Designing a minibinder for bacterial GDP-mannose pyrophosphatase

Target sequence: MDLKETQLSSEPIFQGTFINIARDTIRLPNGNESTRVVIRHPGAACVLAVTDNDEVVLVRQWRYACDQALLELPAGKLDTGEDPAVCALRELAEETPYTADSVKLLHTFYTAPGFCDELMYLYQAEGVREGSTLQNDDDEFTETVLMSREEVKAALKNNQVSDGKTLAGLQYWLLNT

Starting binder sequence: GRARRRRRRGYSPRERRQVARRRRRLRKLLRFVEAFIPHLREKLKSGDGDDDNDREMFALLLRSARNIRKQLREL

Structure prediction before any mutation:
Amino acid sequence: MDLKETQLSSEPIFQGTFINIARDTIRLPNGNESTRVVIRHPGAACVLAVTDNDEVVLVRQWRYACDQALLELPAGKLDTGEDPAVCALRELAEETPYTADSVKLLHTFYTAPGFCDELMYLYQAEGVREGSTLQNDDDEFTETVLMSREEVKAALKNNQVSDGKTLAGLQYWLLNT
Amino acid sequence: GRARRRRRRGYSPRERRQVARRRRRLRKLLRFVEAFIPHLREKLKSGDGDDDNDREMFALLLRSARNIRKQLREL
């Protein structure tokens, strides 16, 4: 069975600074028409950065949509034309006191494909060190959190990490390094 | 030569503030990328950075700088 759904028309609902929402009329695999409300996103990068003391660099940040602070990998959305690897380096340096020499792509994945096409690029940082010269934008506030492997294992077991990209990166770290 | 004027007609005060914020962010990013390029070039030159990943990152940084400069010109 071909699962493809074919766009028949697209109606813009909201056009924001980086979020665009449309209502599409589509054709289902059975030939019937239906509607999909979709969010278009520029994509994002996140970074698994580990210190010389084998502690992962995380941030705590208020997530308005979830009405709570979440523990997350350093991350942010791509600027127009920005390479995801550069975005990962930049976001680490902006959100934390740390910087890195380079990053290596581990995975890409959609974060909420039922309604949003945000593609997340998960990187592993190399050459992690203190000495970032960047800072968050005026409207962004983060708290840096360092966690050992044992602290991460406990947090995962106790359901204390509720951000998907962060679950992915932390589990990768514990399973593959 | 004479710089070609960007078509910037009819921006509202809110739109002008958005353009100014984006220009500042692009300049900050350019400074970051440009400061990083010499560091990685030296690492590759000295042999400490023989990793293929470092070479790929260097190429990406150069491309990023070009893209950022282009975006600044188009604002």
């Amino acid at each position: 069975m071909d699962l493809k759904e074919t766009q028949l028309s697209s109606e813009p609902i909201f056009q924001g600074t980086f979020i665009n929402i449309a209502r599409d009329t589509i054709r289902l695999p059975n030939g019937n028409e239906s509607t999909r409300v979709v969010i278009r996103h520029p994509g994002a990068a996140c970074v698994l950065a580990v210190t010389d003391n084998d502690e992962v660099v995380l941030v705590r940040q208020w997530r308005y949509a979830c009405d709570q602070a979440l523990l997350e990998l350093p991350a942010g959305k791509l600027d127009t034309g920005e390479d995801p690897a550069v975005c990962a380096l930049r976001e680490l340096a902006e959100e934390t006191p740390y910087t890195a020499d380079s990053v290596k792509l581990l995975h890409t994945f959609y974060t909420a494909p039922g309604f949003c096409d945000e593609l997340m690029y998960l990187y592993q940082a190399e050459g992690v060190r203190e000495g970032s010269t960047l800072q968050n934008d005026d409207d962004e506030f983060t708290e840096t959190v360092l966690m050992s492997r044992e602290e991460v294992k406990a947090a995962l077991k106790n359901n204390q990490v509720s951000d998907g990209k962060t679950l992915a990166g932390l589990q990768y770290w514990l399973l593959n390094t | 030569g004479r710089a070609r004027r960007r078509r910037r007609r009819g921006y509202s005060p809110r739109e002008r503030r958005q353009v100014a914020r984006r220009r500042r962010r692009l300049r900050k990013l350019l400074r970051f990328v440009e400061a990083f390029i010499p560091h990685l070039r030296e690492k590759l030159k000295s042999g400490d950075g023989d990793d293929d990943n470092d070479r790929e990152m260097f190429a990406l940084l150069l491309r990023s700088a070009r893209n950022i400069r282009k975006q600044l010109r188009e604002l």

The structures and binding effects described here, however plausible, are computed rather than measured.

1. Binder Arg25 and Lys28, in the first helix, have no assignable contacts because the starting design, the initial baseline, cannot be placed reliably on the target. Is predicted binding lost with Arg25 to Gln and Lys28 to Pro? Yes, it declines, and placement remains uncertain. Proline may disrupt the helix, and the pair removes two positive charges.

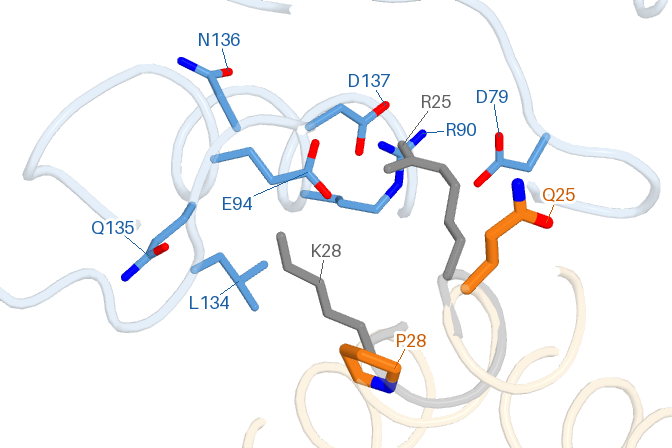
Arg25 to Gln and Lys28 to Pro (old side chains gray, new ones orange), with target residues including Asp79, Glu94 and Asp137 in blue. Here and below, any dashes link polar atoms that lie close in one sampled model; the text follows the consensus of the predictions, so the two can differ.

2. Binder Asp51, in the second helix, likewise has no known partner. How would predicted binding shift if the binder took on Asp51 to Arg? It would probably not shift. The arginine finds no lasting contact, which may explain why reversing the charge matters so little. The baseline stays.

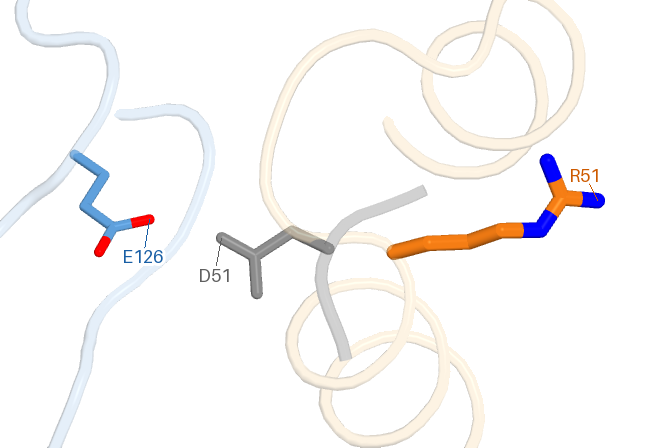
Asp51 to Arg, with target Glu126.

3. With His39 to Arg, at a first-helix position with no established contacts, is predicted binding tightened or loosened? Seemingly neither. The binder still has no dependable placement, so no contacts explain the result, and the mutation is dropped.

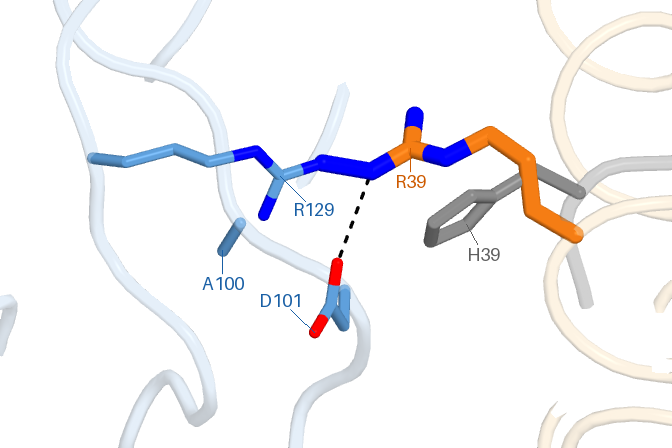
His39 to Arg, with target Ala100, Asp101 and Arg129.

4. Binder Leu29, also in the first helix, has no defined partner either. Is predicted binding lost with Leu29 to Phe and His39 to Arg together? No, it is preserved. Adding the aromatic ring does not settle the binder onto the target, and the baseline stands.

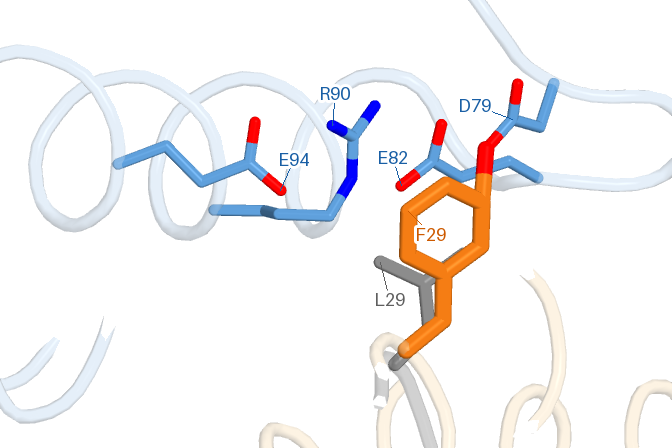
Leu29 to Phe, with target Asp79, Glu82, Arg90 and Glu94.

5. How would predicted binding shift if the still unplaced binder took on Lys28 to Arg and Leu29 to Ile? It would probably strengthen. Arg28 forms salt bridges with target Glu94 and Asp137, while Ile29 rests against target Asp79, Glu82 and Arg90. Arginine's broad charged tip and isoleucine's branched shape may both suit this patch, though their shares cannot be separated. Both enter the baseline.

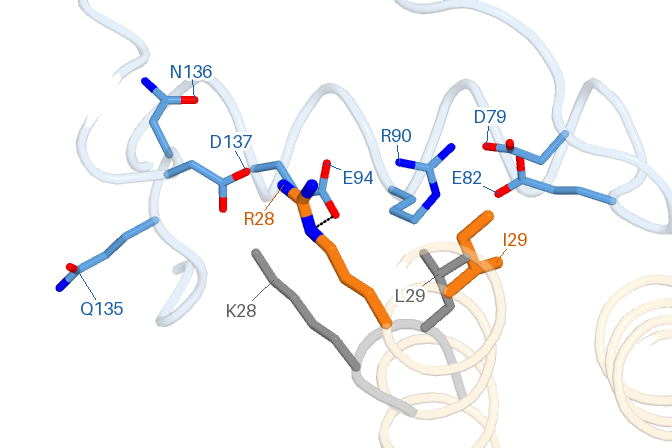
Lys28 to Arg and Leu29 to Ile, with target Asp79, Glu82, Arg90, Glu94 and Asp137.

6. In the binder's first helix, Phe36 lies against target Leu89 and Asp101, and Leu40 grazes that same aspartate. With Phe36 to Trp and Leu40 to Gln, is predicted binding tightened or loosened? Loosened, by the look of it, and the placement becomes unreliable. The larger ring may fit poorly, or glutamine may remove useful nonpolar surface. Neither is kept.

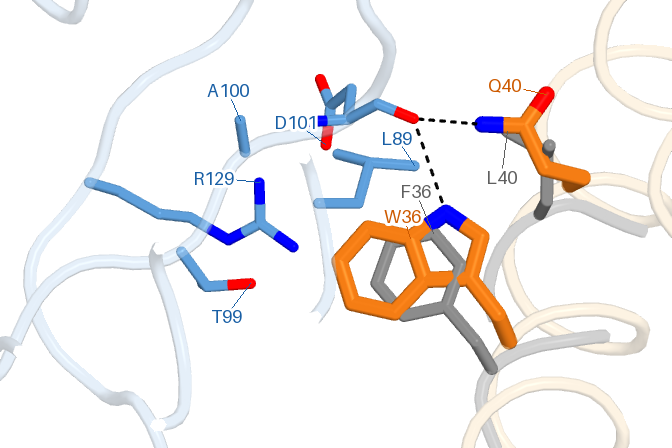
Phe36 to Trp and Leu40 to Gln, with target Leu89, Thr99, Asp101 and Arg129.

7. Binder Asn53, in the second helix, hydrogen bonds to Ser102 and Glu126 on the target's strands. Is predicted binding lost with Asn53 to Ser? No, it is preserved. Serine keeps the bond to Glu126, while several contacts elsewhere rearrange. The bond from this position to Ser102 appears dispensable, but the baseline retains asparagine.

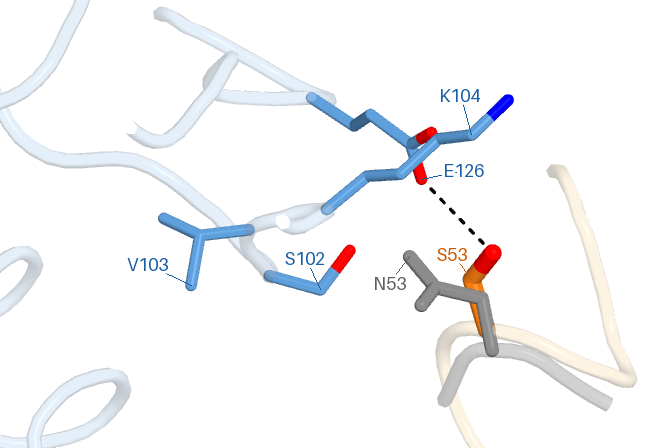
Asn53 to Ser, with target Ser102, Val103, Lys104 and Glu126.

8. Binder Leu26, in the first helix, brushes target Thr80, and Leu60, in the second, leans on target Asp83. How would predicted binding shift with Leu26 to Asp and Leu60 to Trp? It would likely weaken. No reliable placement survives, perhaps because aspartate is repelled by this acidic target loop or tryptophan crowds it. Both leucines stay.

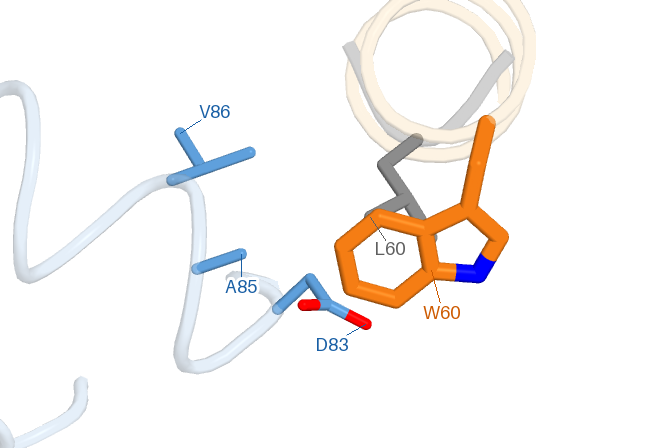
Leu60 to Trp, overlaid on the earlier design's pose, with target Asp83, Ala85 and Val86.

9. Binder Phe32, in the first helix, nestles against target Leu89, Arg90 and Leu134. Binder Met57, in the second, covers target Ala85, Val86, Leu89 and Ser102. With Phe32 to Gln and Met57 to Lys, is predicted binding tightened or loosened? Greatly loosened, by the look of it, with no trustworthy placement left. Polar and charged groups probably cannot replace this hydrophobic core, although either mutation could bear most of the cost. Both are discarded.

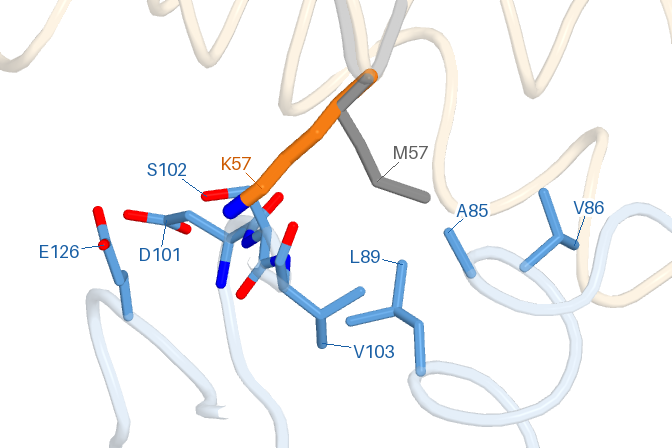
Met57 to Lys, overlaid on the earlier design's pose, with target Ala85, Val86, Leu89 and Ser102.

10. Binder Phe36 still lies against target Leu89 and Asp101. Is predicted binding lost with Phe36 to Arg? No, it is gained. Arg36 hydrogen bonds to target Thr99, suggesting that this edge of the hydrophobic patch suits a polar group. Elsewhere, binder Phe32 reaches target Ala93, binder Asp54 bonds to target Ser102, and target Glu94 switches partners from binder Arg28 to Arg25. This becomes the baseline.

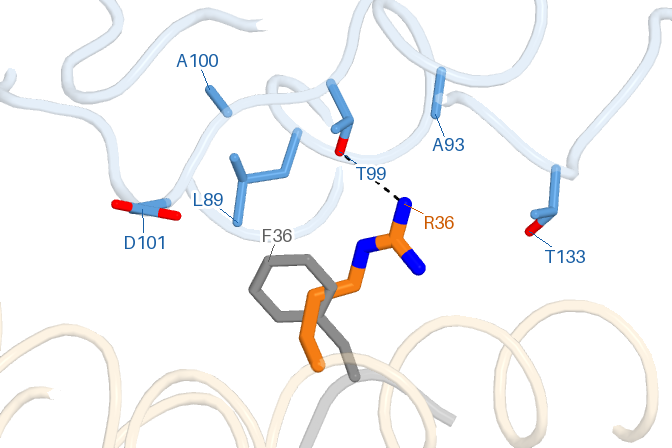
Phe36 to Arg, with target Leu89, Thr99, Ala100 and Asp101.

11. Binder Arg36 bonds to target Thr99, while Asp54, in the second helix, bonds to target Ser102 but sits near the like-charged target Glu126. How would predicted binding shift with Arg36 to Asn and Asp54 to Asn? It would probably strengthen. Asn36 only skims target Leu89, Ala100 and Arg129, and Asn54 keeps the Ser102 bond without the repulsion. Binder Arg28 also regains target Glu94, and binder Leu40 settles on target Asp101. Relief of the charge clash is a plausible reason, but neither mutation is tested alone. Both join the baseline.

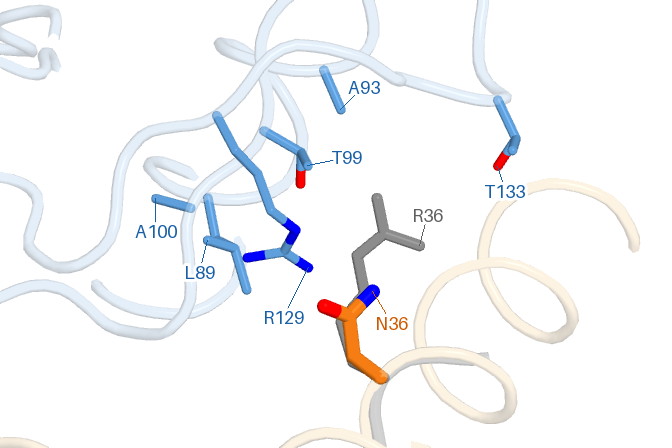
Arg36 to Asn, with target Leu89, Thr99, Ala100 and Arg129.

12. Binder Arg25 now forms salt bridges with target Asp79, Glu94 and Asp137, despite lying near target Arg90. With Arg25 to Gln, is predicted binding tightened or loosened? Loosened, by the look of it. Glutamine makes only glancing contact with Asp79, and the second helix loses contacts with target Val86 and Thr80. Attraction to the acidic cluster apparently outweighs repulsion from Arg90, so arginine stays.

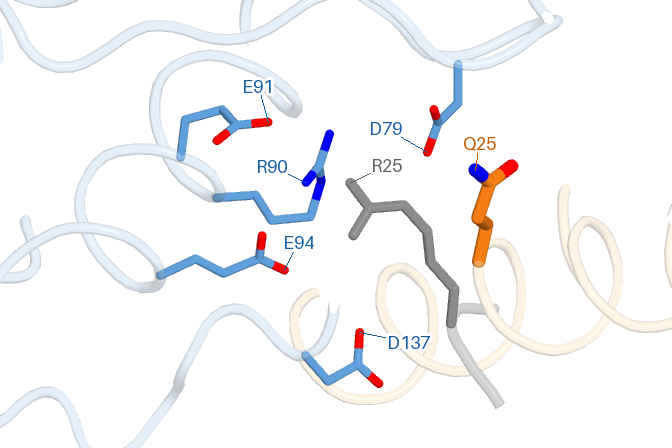
Arg25 to Gln, with target Asp79, Arg90, Glu94 and Asp137.

13. Binder Ser64, in the second helix, touches target Val86. Is predicted binding lost with Ser64 to Lys? No, it is gained. Lysine forms salt bridges with target Asp79 and Glu82 and lays its chain along Glu82 and Val86, which binder Leu61 now also meets. Its reach and charge seem to outweigh both the nearness of target Arg90 and the loss of salt bridges from binder Arg22 to target Asp79 and from binder Arg25 and Arg28 to target Glu94. The baseline takes Lys64.

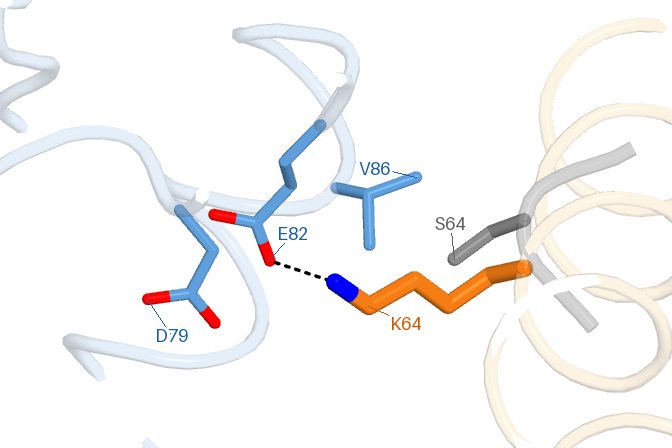
Ser64 to Lys, with target Asp79, Glu82 and Val86.

14. Binder Asn53 hydrogen bonds to target Ser102, Glu126 and the backbone of Val103. How would predicted binding shift with Asn53 to Glu? It would probably not shift. Glutamate loses those bonds and brings a like charge near Glu126, so the contacts do not explain this tolerance. Asparagine remains.

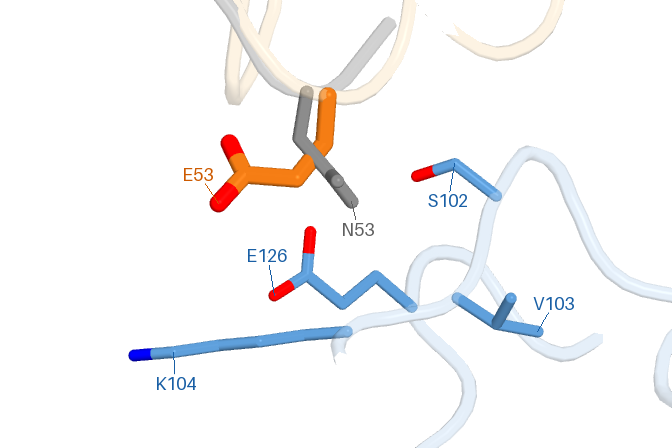
Asn53 to Glu, with target Ser102, Val103, Lys104 and Glu126.

15. Binder Arg22, in the first helix, now has no persistent partner on the target. With Arg22 to Lys, is predicted binding tightened or loosened? Seemingly neither. Lysine finds no partner either and keeps the same charge, so probably little changes at the interface. The baseline holds.

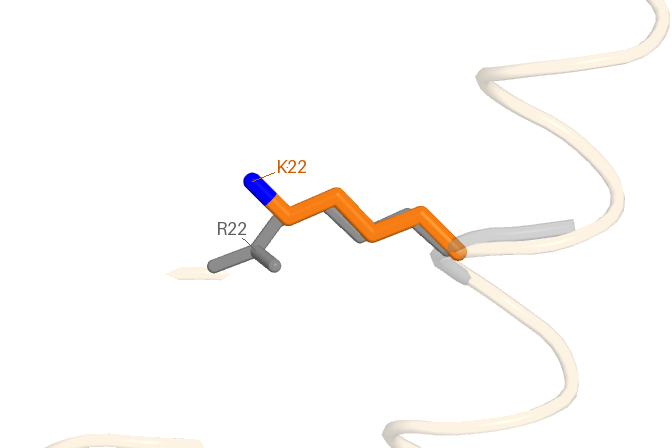
Arg22 to Lys, with no target residue close enough to be drawn.

16. Binder Lys64 pairs with target Asp79 and Glu82 and lies along target Val86, while Gln71, farther down the second helix, makes no lasting contact. Is predicted binding lost with Lys64 to Ser and Gln71 to Ala? Yes, it declines. Ser64 hydrogen bonds to target Asp83, Ala71 touches target Thr80, and binder Arg25 gains salt bridges, but contacts with target Asp101, Val103 and Arg129 are lost. Removing lysine is the likely cause, given trial 13, though alanine may contribute. Neither is kept.

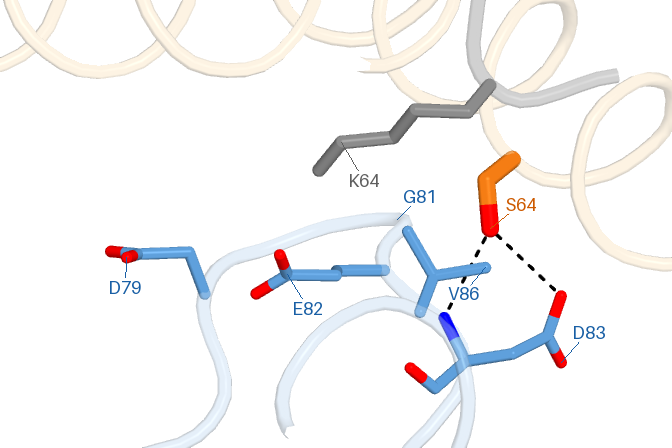
Lys64 to Ser, with target Asp79, Glu82, Asp83 and Val86.

The best design comes from trial 13 and carries Lys28 to Arg, Leu29 to Ile, Phe36 to Asn, Asp54 to Asn and Ser64 to Lys. It is predicted to bind far better than the start, with a confidently modelled interface.

Final binder sequence: GRARRRRRRGYSPRERRQVARRRRRLRRILRFVEANIPHLREKLKSGDGDDDNNREMFALLLRKARNIRKQLREL

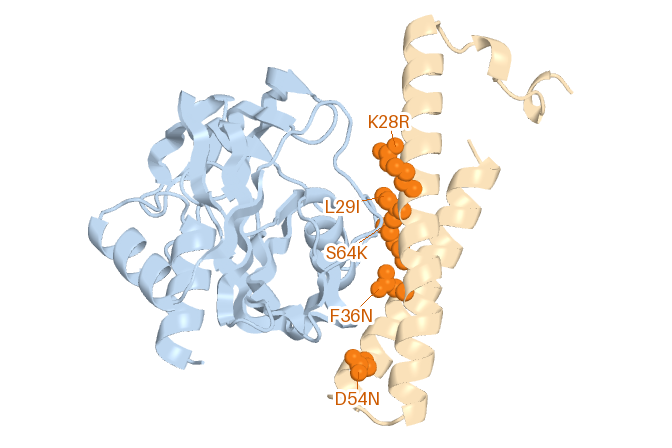
The final complex, with the target pale blue, the binder pale orange and side chains that differ from the start as orange spheres.

Against this target, the predictions favor a hydrophobic center bordered by positive charge. Binder Phe32 and Met57, supported by Ile29, Leu60 and Leu61, cover the target helix around Ala85, Val86, Leu89, Arg90 and Ala93. Long basic side chains at binder positions 25, 28 and 64 meet target Asp79, Glu82 and Asp137. Along the target's strands, binder His39, Leu40 and Lys43 gather around Asp101, and neutral Asn54 bonds to Ser102. Position 36 fares better with a polar side chain than an aromatic one, while positions 22, 51 and 53 tolerate the substitutions tried.

The predictions argue against removing the charge at position 25 or 64. On the less certain evidence of paired mutations, they also disfavor polar replacements at 32 and 57, proline at 28, acids at 26 and 54, glutamine at 40, and tryptophan at 36 or 60.